The target was tRNA1(Val) (adenine(37)-N6)-methyltransferase from Pasteurellaceae: MSGFQFKQFNVQHDHCAMKVGTDSILLGAWVALAQVRSVLDMGCGSGLLALMAAQRLSQHYASEQDKNYRISAIEIDPAAAQQAQQNVRRSKWADKIQVVQQDLTAFAADTNARFDLIVANPPYFAAGVACRDLTRQTARYATPENSHLHWLQLAQKMLNPNGRIAFVLPFEAAEQLLQQLEHTALCCTKRTEVITKQGKPPQRLLVEFRLAKSAVRPLTVNEQITIYQRDNRYHQDFIDLTKAFYLKF

The starting nanobody, numbered sequentially along its chain, was: QVQLVETGGGLVQPGGSLRLSCTASGFTFGKSGMNWVRQAPGKGLEWLSSIYPVFDFTLYADSVKGRFTISRDNAKNTLYLQMNSLQPDDTAVYFCAKSVIEGQQPVLAYWGQGTQVTVSS

In silico complex, binder last:
């Protein structure tokens, strides 16, 4: 069995196509939780984002009278969904997280549930031509159901009026998605460049979207996070963001 | 070139109904977000409703929610606004509008000429 040990929970991922990676940890630590009581983890894999959300929400509401929150984690692959369920059952937050094995498009069509926060680290797609390898993971050809725009449109349907959607994507894929927002009711409210090593160009974007419910568009907040200093020590940005999770911080 | 033409306005009594139409050309209608916006006499623009692809996802301003219904017919390249329970403060010029991306944000860039709706006894 392979897995990853965090300060407050463990994640096993030997039955998941995607292993625990920095992208999901960055996303899970980065998202804002103000006013969040309901969370959807779209394509949850091992359940990492759902568990991170549960840890943060439990702490966020620890001193409040109303401590209620709920997390839904959706995964189509049976083995990954079962592993996510096992990871959730072993955690302190088993009563807060529901894992559902289902196709995401079917879930969005059937559910009446709405969410304050929707998070995804979606699979990477190639558009019929293998023009680049984004990771060691398998690239998939784009279809209507396997595009980042489609995932965003599914999230949009399930979003509470004042909710937010947060994705982590490769830099170029995120820039392309931002150019497609005219096909959605969403605007980008926060855009954070992820720089792996100080002095290098960003390789990822963390992006936040909200419903555009007026003629006035909000300004996008632009930020940067650096993972490593030039000398390969962890940058303070990354330490500060992730120290509640990683054992070594 | 993008063209949007609104029709169906007119005079109606309070409590009455109208259906507005917007015929579109010059772009892929079924893949676009489409909007209704109005301008009452002496007032600024008020966004009313939007419809987007995938599930025909709709949004409404609180001022019209429950009374107005946005819909579209992609085969006819036509956007609709069904307006029920009309009141005098619904008197306005009604525009359909299409968004484009500008500076990584969607903005309403293409507008029709508008159609007048007057609600009075």

All structures and binding changes described here were computational predictions, not measurements.

Gln105Tyr was predicted to render the binder neither more nor less potent at binding the target. In CDR3, Gln105 had hydrogen-bonded to the target's Thr220 and the backbone of its Cys188 and Pro218. Tyrosine instead rested against target Cys187, Arg217 and Pro218, while binder Gly33 and Ile101 lost contacts with target Glu182. The new packing may have offset these losses. The starting design remained the current lead.

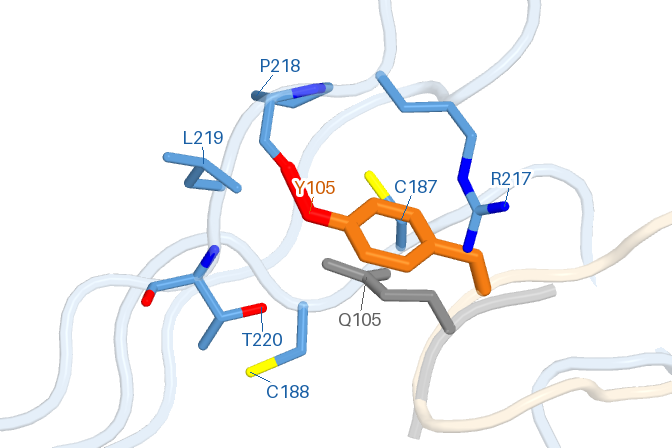
Gln105Tyr near target Cys187, Arg217, Pro218 and Thr220, with the old side chain in gray, the new one in orange and target residues in blue. Dashes in these pictures mark polar contacts in a single prediction; the discussion ignores those that don't recur across predictions.

Our model estimated that Gly33Tyr diminished binding. This CDR1 glycine had formed a backbone-to-backbone hydrogen bond with target Glu182, whereas the candidate could not be placed reliably on the target. Such a close approach of the main chains probably left little room for an aromatic ring, and glycine was retained.

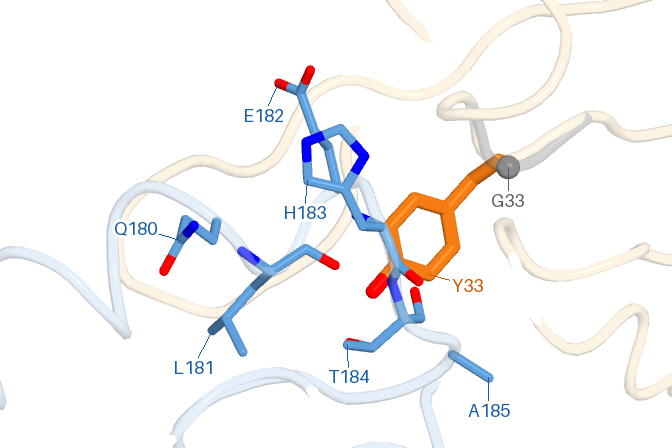
Gly33Tyr laid onto the earlier pose, near target Leu181, Glu182 and His183.

Given Pro53Thr/Gln105Met, the candidate was expected to fall short of the current lead in binding the target. Pro53 in CDR2 had only grazed target Gln153 and His183, while binder Gln105 had supplied hydrogen bonds that a methionine side chain could not reproduce. No dependable binding geometry emerged. Lost polar bonds or a more flexible CDR2 could have been responsible, but the effects were not separated, and neither substitution was kept.

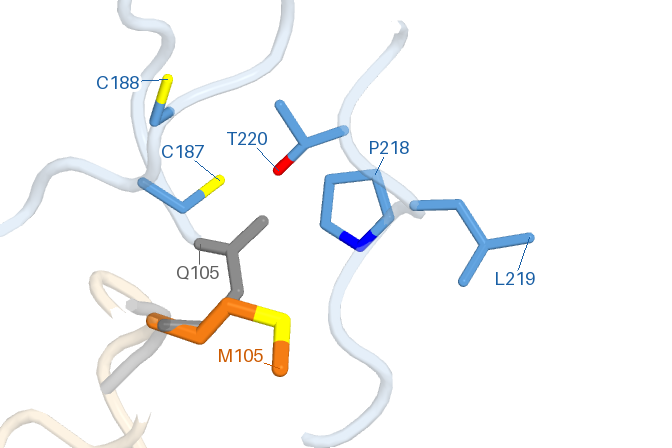
Gln105Met laid onto the earlier pose, near target Cys188, Pro218 and Thr220.

The complex formed by the target and the binder bearing Ile101Ala was predicted to be tighter than with the current lead. Ile101 in CDR3 had lain against target Gln179, Leu181 and Glu182, whereas alanine made a backbone hydrogen bond to that glutamate. Nearby, binder Gln104 gained a main-chain hydrogen bond with target Cys188, and binder Gln105 settled against target Cys187 and Arg217. Hydrogen bonds from binder Gly33 and Pro106 to target Glu182 and Arg217, respectively, were lost. A side chain smaller than isoleucine may have let the loop seat better. This candidate became the current lead.

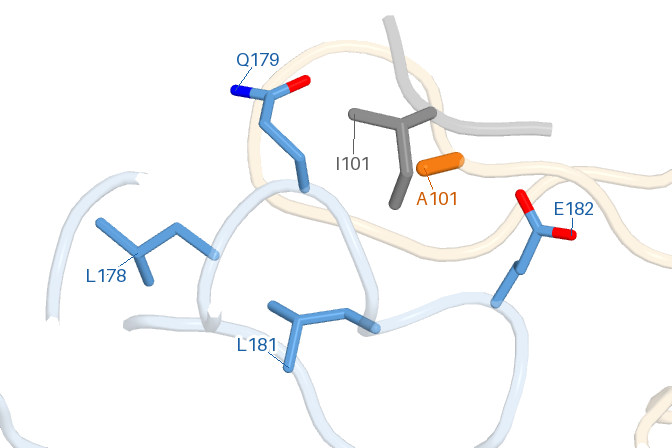
Ile101Ala beside target Gln179, Leu181 and Glu182.

Val54Phe rendered the binder less potent at binding the target in the model. Val54 in CDR2 had touched target His150 and Gln153, and phenylalanine reached Leu154 on the same helix as well. However, the binder's neighboring Phe55 lost its packing against target Ala108, Ala109 and Leu154, suggesting that the adjacent rings competed for space. Binder Gly33 regained its bond with target Glu182, and framework Trp47 gained contacts with target Lys213 and Ala215, but these apparently did not compensate. Valine stayed.

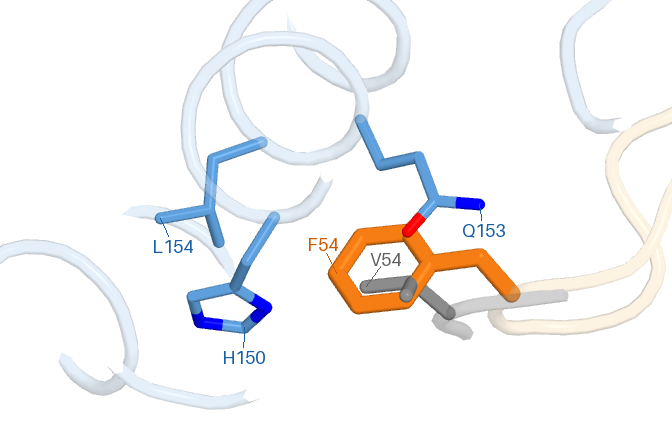
Val54Phe beside target His150, Gln153 and Leu154.

Our model estimated that Ala101Val/Gln104Tyr greatly boosted binding. In place of alanine's backbone hydrogen bond, Val101 packed against target Gln179, Leu181 and Glu182, as isoleucine had, but with less bulk. Binder Gln104 had contacted target Leu178 and Cys188 and hydrogen-bonded to Thr220. Tyrosine kept the main-chain bond with target Cys188, lay against Leu178, Arg191 and Thr220, and hydrogen-bonded to Arg191. A ring with a polar tip plausibly suited this mixed hydrophobic and charged surface, although the gain could not be assigned to either substitution alone. Both were carried forward.

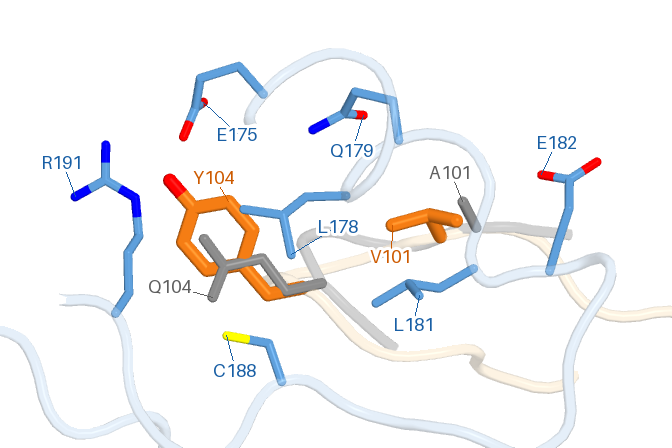
Ala101Val/Gln104Tyr among target Leu178, Gln179, Leu181, Glu182, Cys188 and Arg191.

Given Tyr52Ala, the candidate was expected to far surpass the current lead in binding the target. Tyr52 in CDR2 had covered target His183, Thr184 and Ala185, and alanine still reached the latter two. Binder Gly33 recovered its bond with target Glu182, the backbone of binder Pro53 bonded to target Gln156, and binder Trp47 met target Ala215. Removing the ring may have allowed a closer fit around this target loop. Some contacts lapsed: binder Val54 with target His150, binder Val101 with target Glu182, and the main-chain bond between binder Tyr104 and target Cys188. The candidate became the current lead.

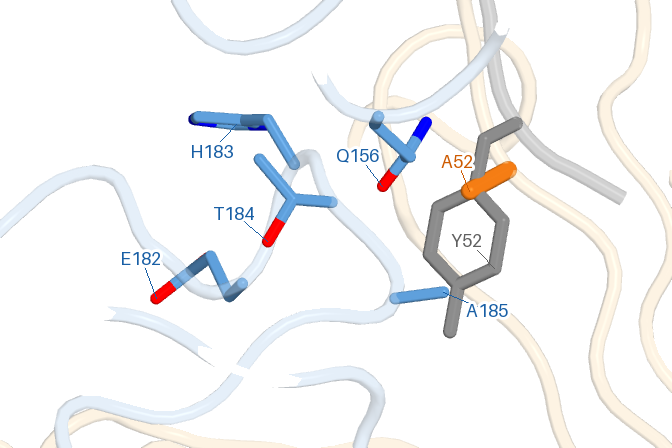
Tyr52Ala beside target His183, Thr184 and Ala185.

The modelled complex with the binder bearing Leu59Lys/Pro106Trp was far looser than with the current lead. Leu59 in CDR2 had rested on target Leu211 and Lys213. Pro106 in CDR3 had fitted against target Leu181 and Cys187, with a backbone hydrogen bond to Arg217. The candidate's placement was uncertain, so its contacts could not be read. A positive charge beside the target's lysine and a bulky indole in the proline's site were both plausible liabilities. The pair was discarded.

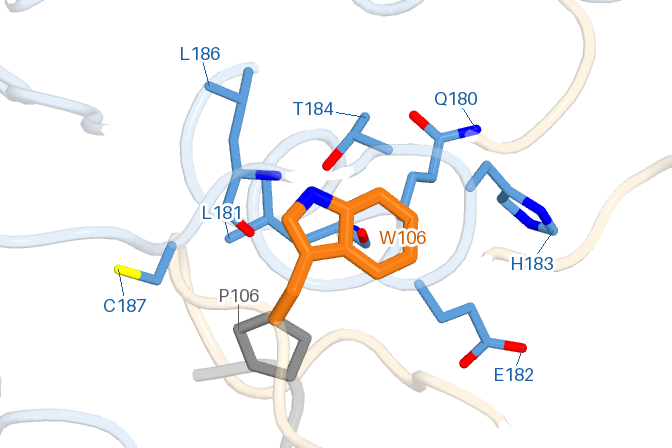
Pro106Trp laid onto the earlier pose, near target Leu181, Leu186 and Cys187.

Tyr104Glu was predicted to render the binder far less potent at binding the target. In the current lead, the tyrosine lay against target Leu178 and Arg191, whereas with glutamate no reliable arrangement was found. Although a carboxylate could in principle have paired with the arginine, charge appeared to be a poor replacement for the ring's broad packing surface. Tyrosine was retained.

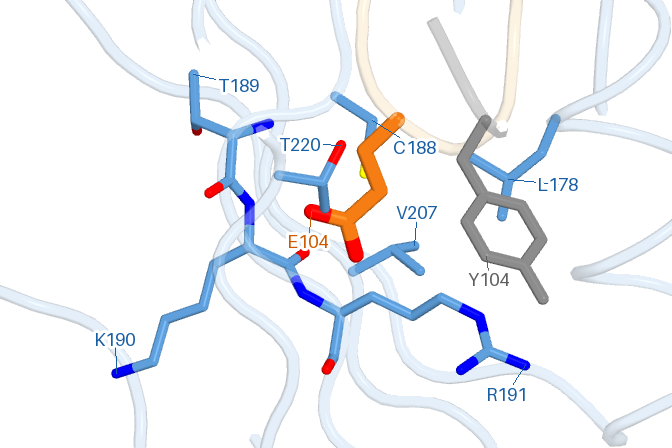
Tyr104Glu laid onto the earlier pose, near target Leu178, Arg191 and Thr220.

Our model estimated that Val107Glu sharply diminished binding. Val107 in CDR3 had made only glancing contact with target Arg217. In the candidate the binder shifted, leaving glutamate at the fringe of target Gln137, Ala139 and Arg140. Binder Trp47, Ala52 and Leu59 lost their contacts with target Ala215, Ala185 and Lys213, respectively. The valine's own slight contact did not explain so large an effect, and the substitution was dropped.

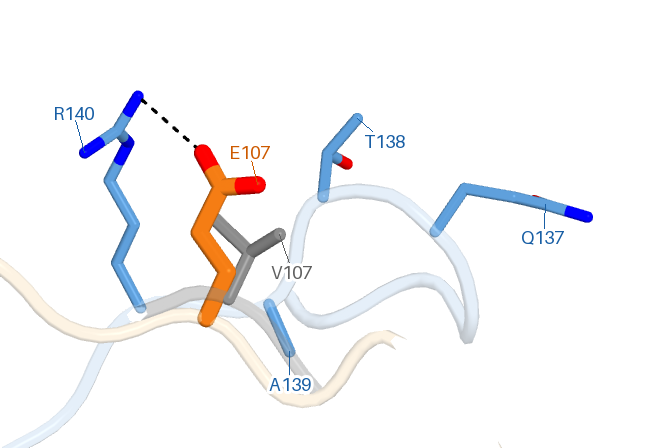
Val107Glu near target Gln137, Ala139 and Arg140, with the old binder laid onto the new pose.

Given Tyr104Ile, the candidate was expected to fall far short of the current lead in binding the target. The substitution removed the ring that had spanned target Leu178 and Arg191, and the model could not settle on a bound structure. Taken with the glutamate result, this suggested that neither hydrophobicity nor charge alone sufficed here, and that tyrosine's reach and flat shape mattered. The current lead was unchanged.

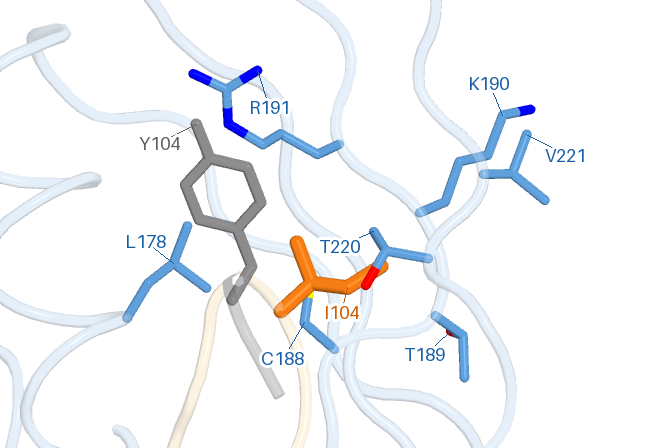
Tyr104Ile laid onto the earlier pose, near target Leu178, Cys188 and Arg191.

The complex formed by the target and the binder bearing Ala52Lys/Leu59Tyr was computed to be much looser than with the current lead. As the binder shifted, its residue 52 moved from target Thr184 and Ala185 to His150. Its residue 59 left target Leu211 and Lys213 for Asn146 and Leu149, with a hydrogen bond to Gln153. Binder Gly33 and Pro53 lost their backbone bonds to the target, and binder Trp47 parted from target Lys213. The result was consistent with a preference for a small residue at position 52, though neither substitution was tested alone. Both were rejected.

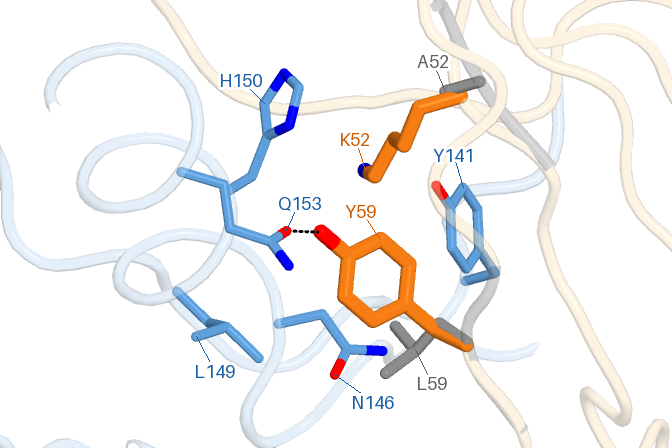
Ala52Lys/Leu59Tyr near target Asn146, Leu149, His150 and Gln153, with the old binder laid onto the new pose.

Pro53Gln left the binder's predicted potency about the same. Glutamine preserved the backbone hydrogen bond to target Gln156 but gave up proline's packing against target His183, and binder Ala52 lost contact with target Ala185. The useful interaction here may have come mainly from the main chain, which both residues could supply. The current lead kept its proline.

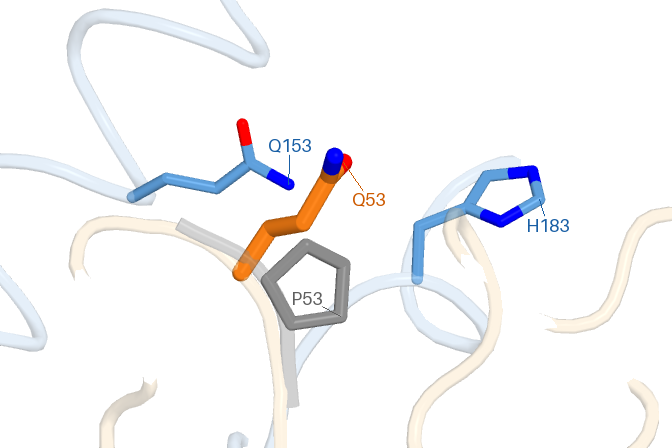
Pro53Gln beside target Gln153 and His183.

Our model estimated that Pro106Ser greatly diminished binding. Proline had nestled against target Leu181 and Cys187 while its backbone bonded to Arg217. With serine, the binder adopted a different pose, in which the new residue made a main-chain hydrogen bond with target Thr143 and touched Asn146. Proline's compact, nonpolar ring probably both filled its site and held CDR3 in shape, which a small polar side chain would do poorly. The substitution was not kept.

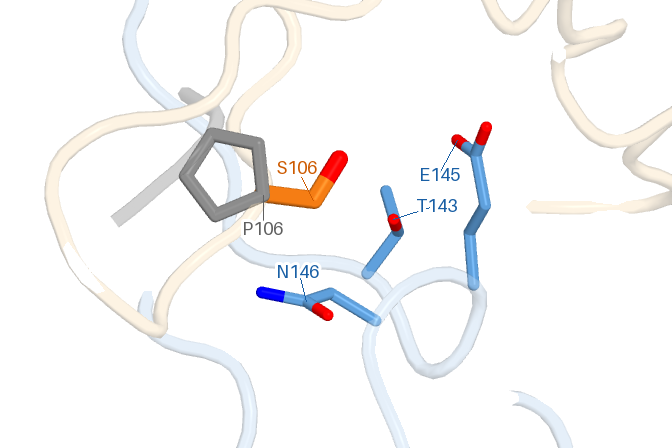
Pro106Ser near target Thr143, Glu145 and Asn146, with the old binder laid onto the new pose.

Given Lys31Ser, the candidate was expected to roughly equal the current lead in binding the target. Either residue at this CDR1 position hydrogen-bonded to target His183 through its backbone, so lysine's length and charge seemed dispensable. Binder Tyr104 gained contact with target Thr220 without evident benefit, and the current lead stood.

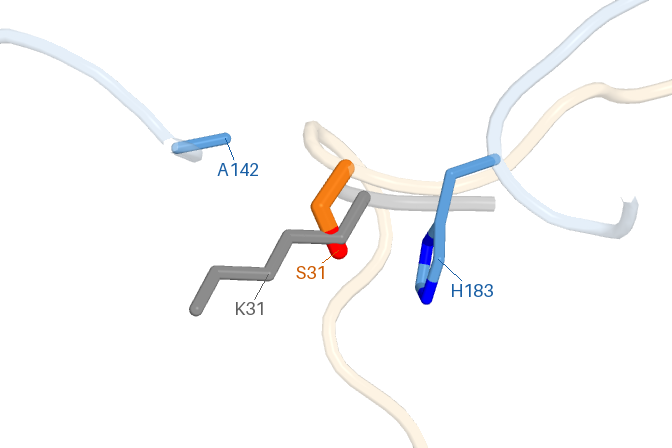
Lys31Ser with target Ala142 and His183.

The best design overall carried Tyr52Ala/Ile101Val/Gln104Tyr relative to the start. It was predicted to bind far better than the starting nanobody, and its interface was modelled with confidence.

Its sequence was: QVQLVETGGGLVQPGGSLRLSCTASGFTFGKSGMNWVRQAPGKGLEWLSSIAPVFDFTLYADSVKGRFTISRDNAKNTLYLQMNSLQPDDTAVYFCAKSVVEGYQPVLAYWGQGTQVTVSS

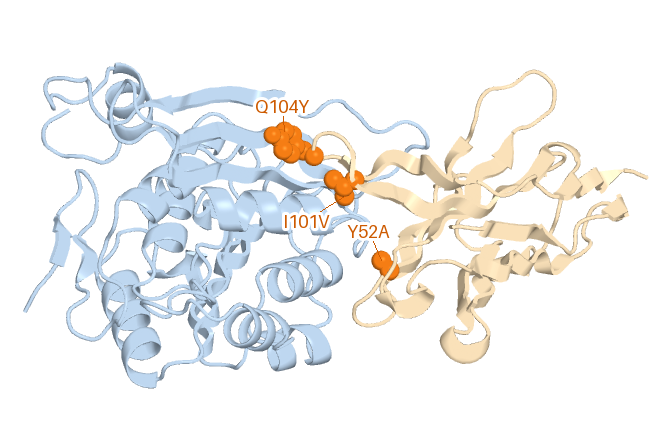
The final complex, with the target in pale blue, the binder in pale orange and the side chains changed by Tyr52Ala/Ile101Val/Gln104Tyr as orange spheres.

Overall, the predictions favored small binder residues facing the target loop from Leu181 to Ala185: glycine at 33, alanine at 52 and something smaller than isoleucine at 101, with binder Lys98 forming a salt bridge to target Glu182. In CDR3, they favored tyrosine at 104 across target Leu178 and Arg191, and proline at 106 against target Leu181 and Cys187. Further packing came from the binder's Val54, Phe55 and Phe57 along the target helix from Gln153 to Lys157, and from its Trp47 and Leu59 along target Leu211 to Ala215, although those aromatic residues were never varied. The binder tolerated serine at 31, glutamine at 53 and tyrosine at 105 without gain. The predictions disfavored aromatic bulk at 33, 52 or 54, glutamate at 107, and every tested replacement of Tyr104 or Pro106.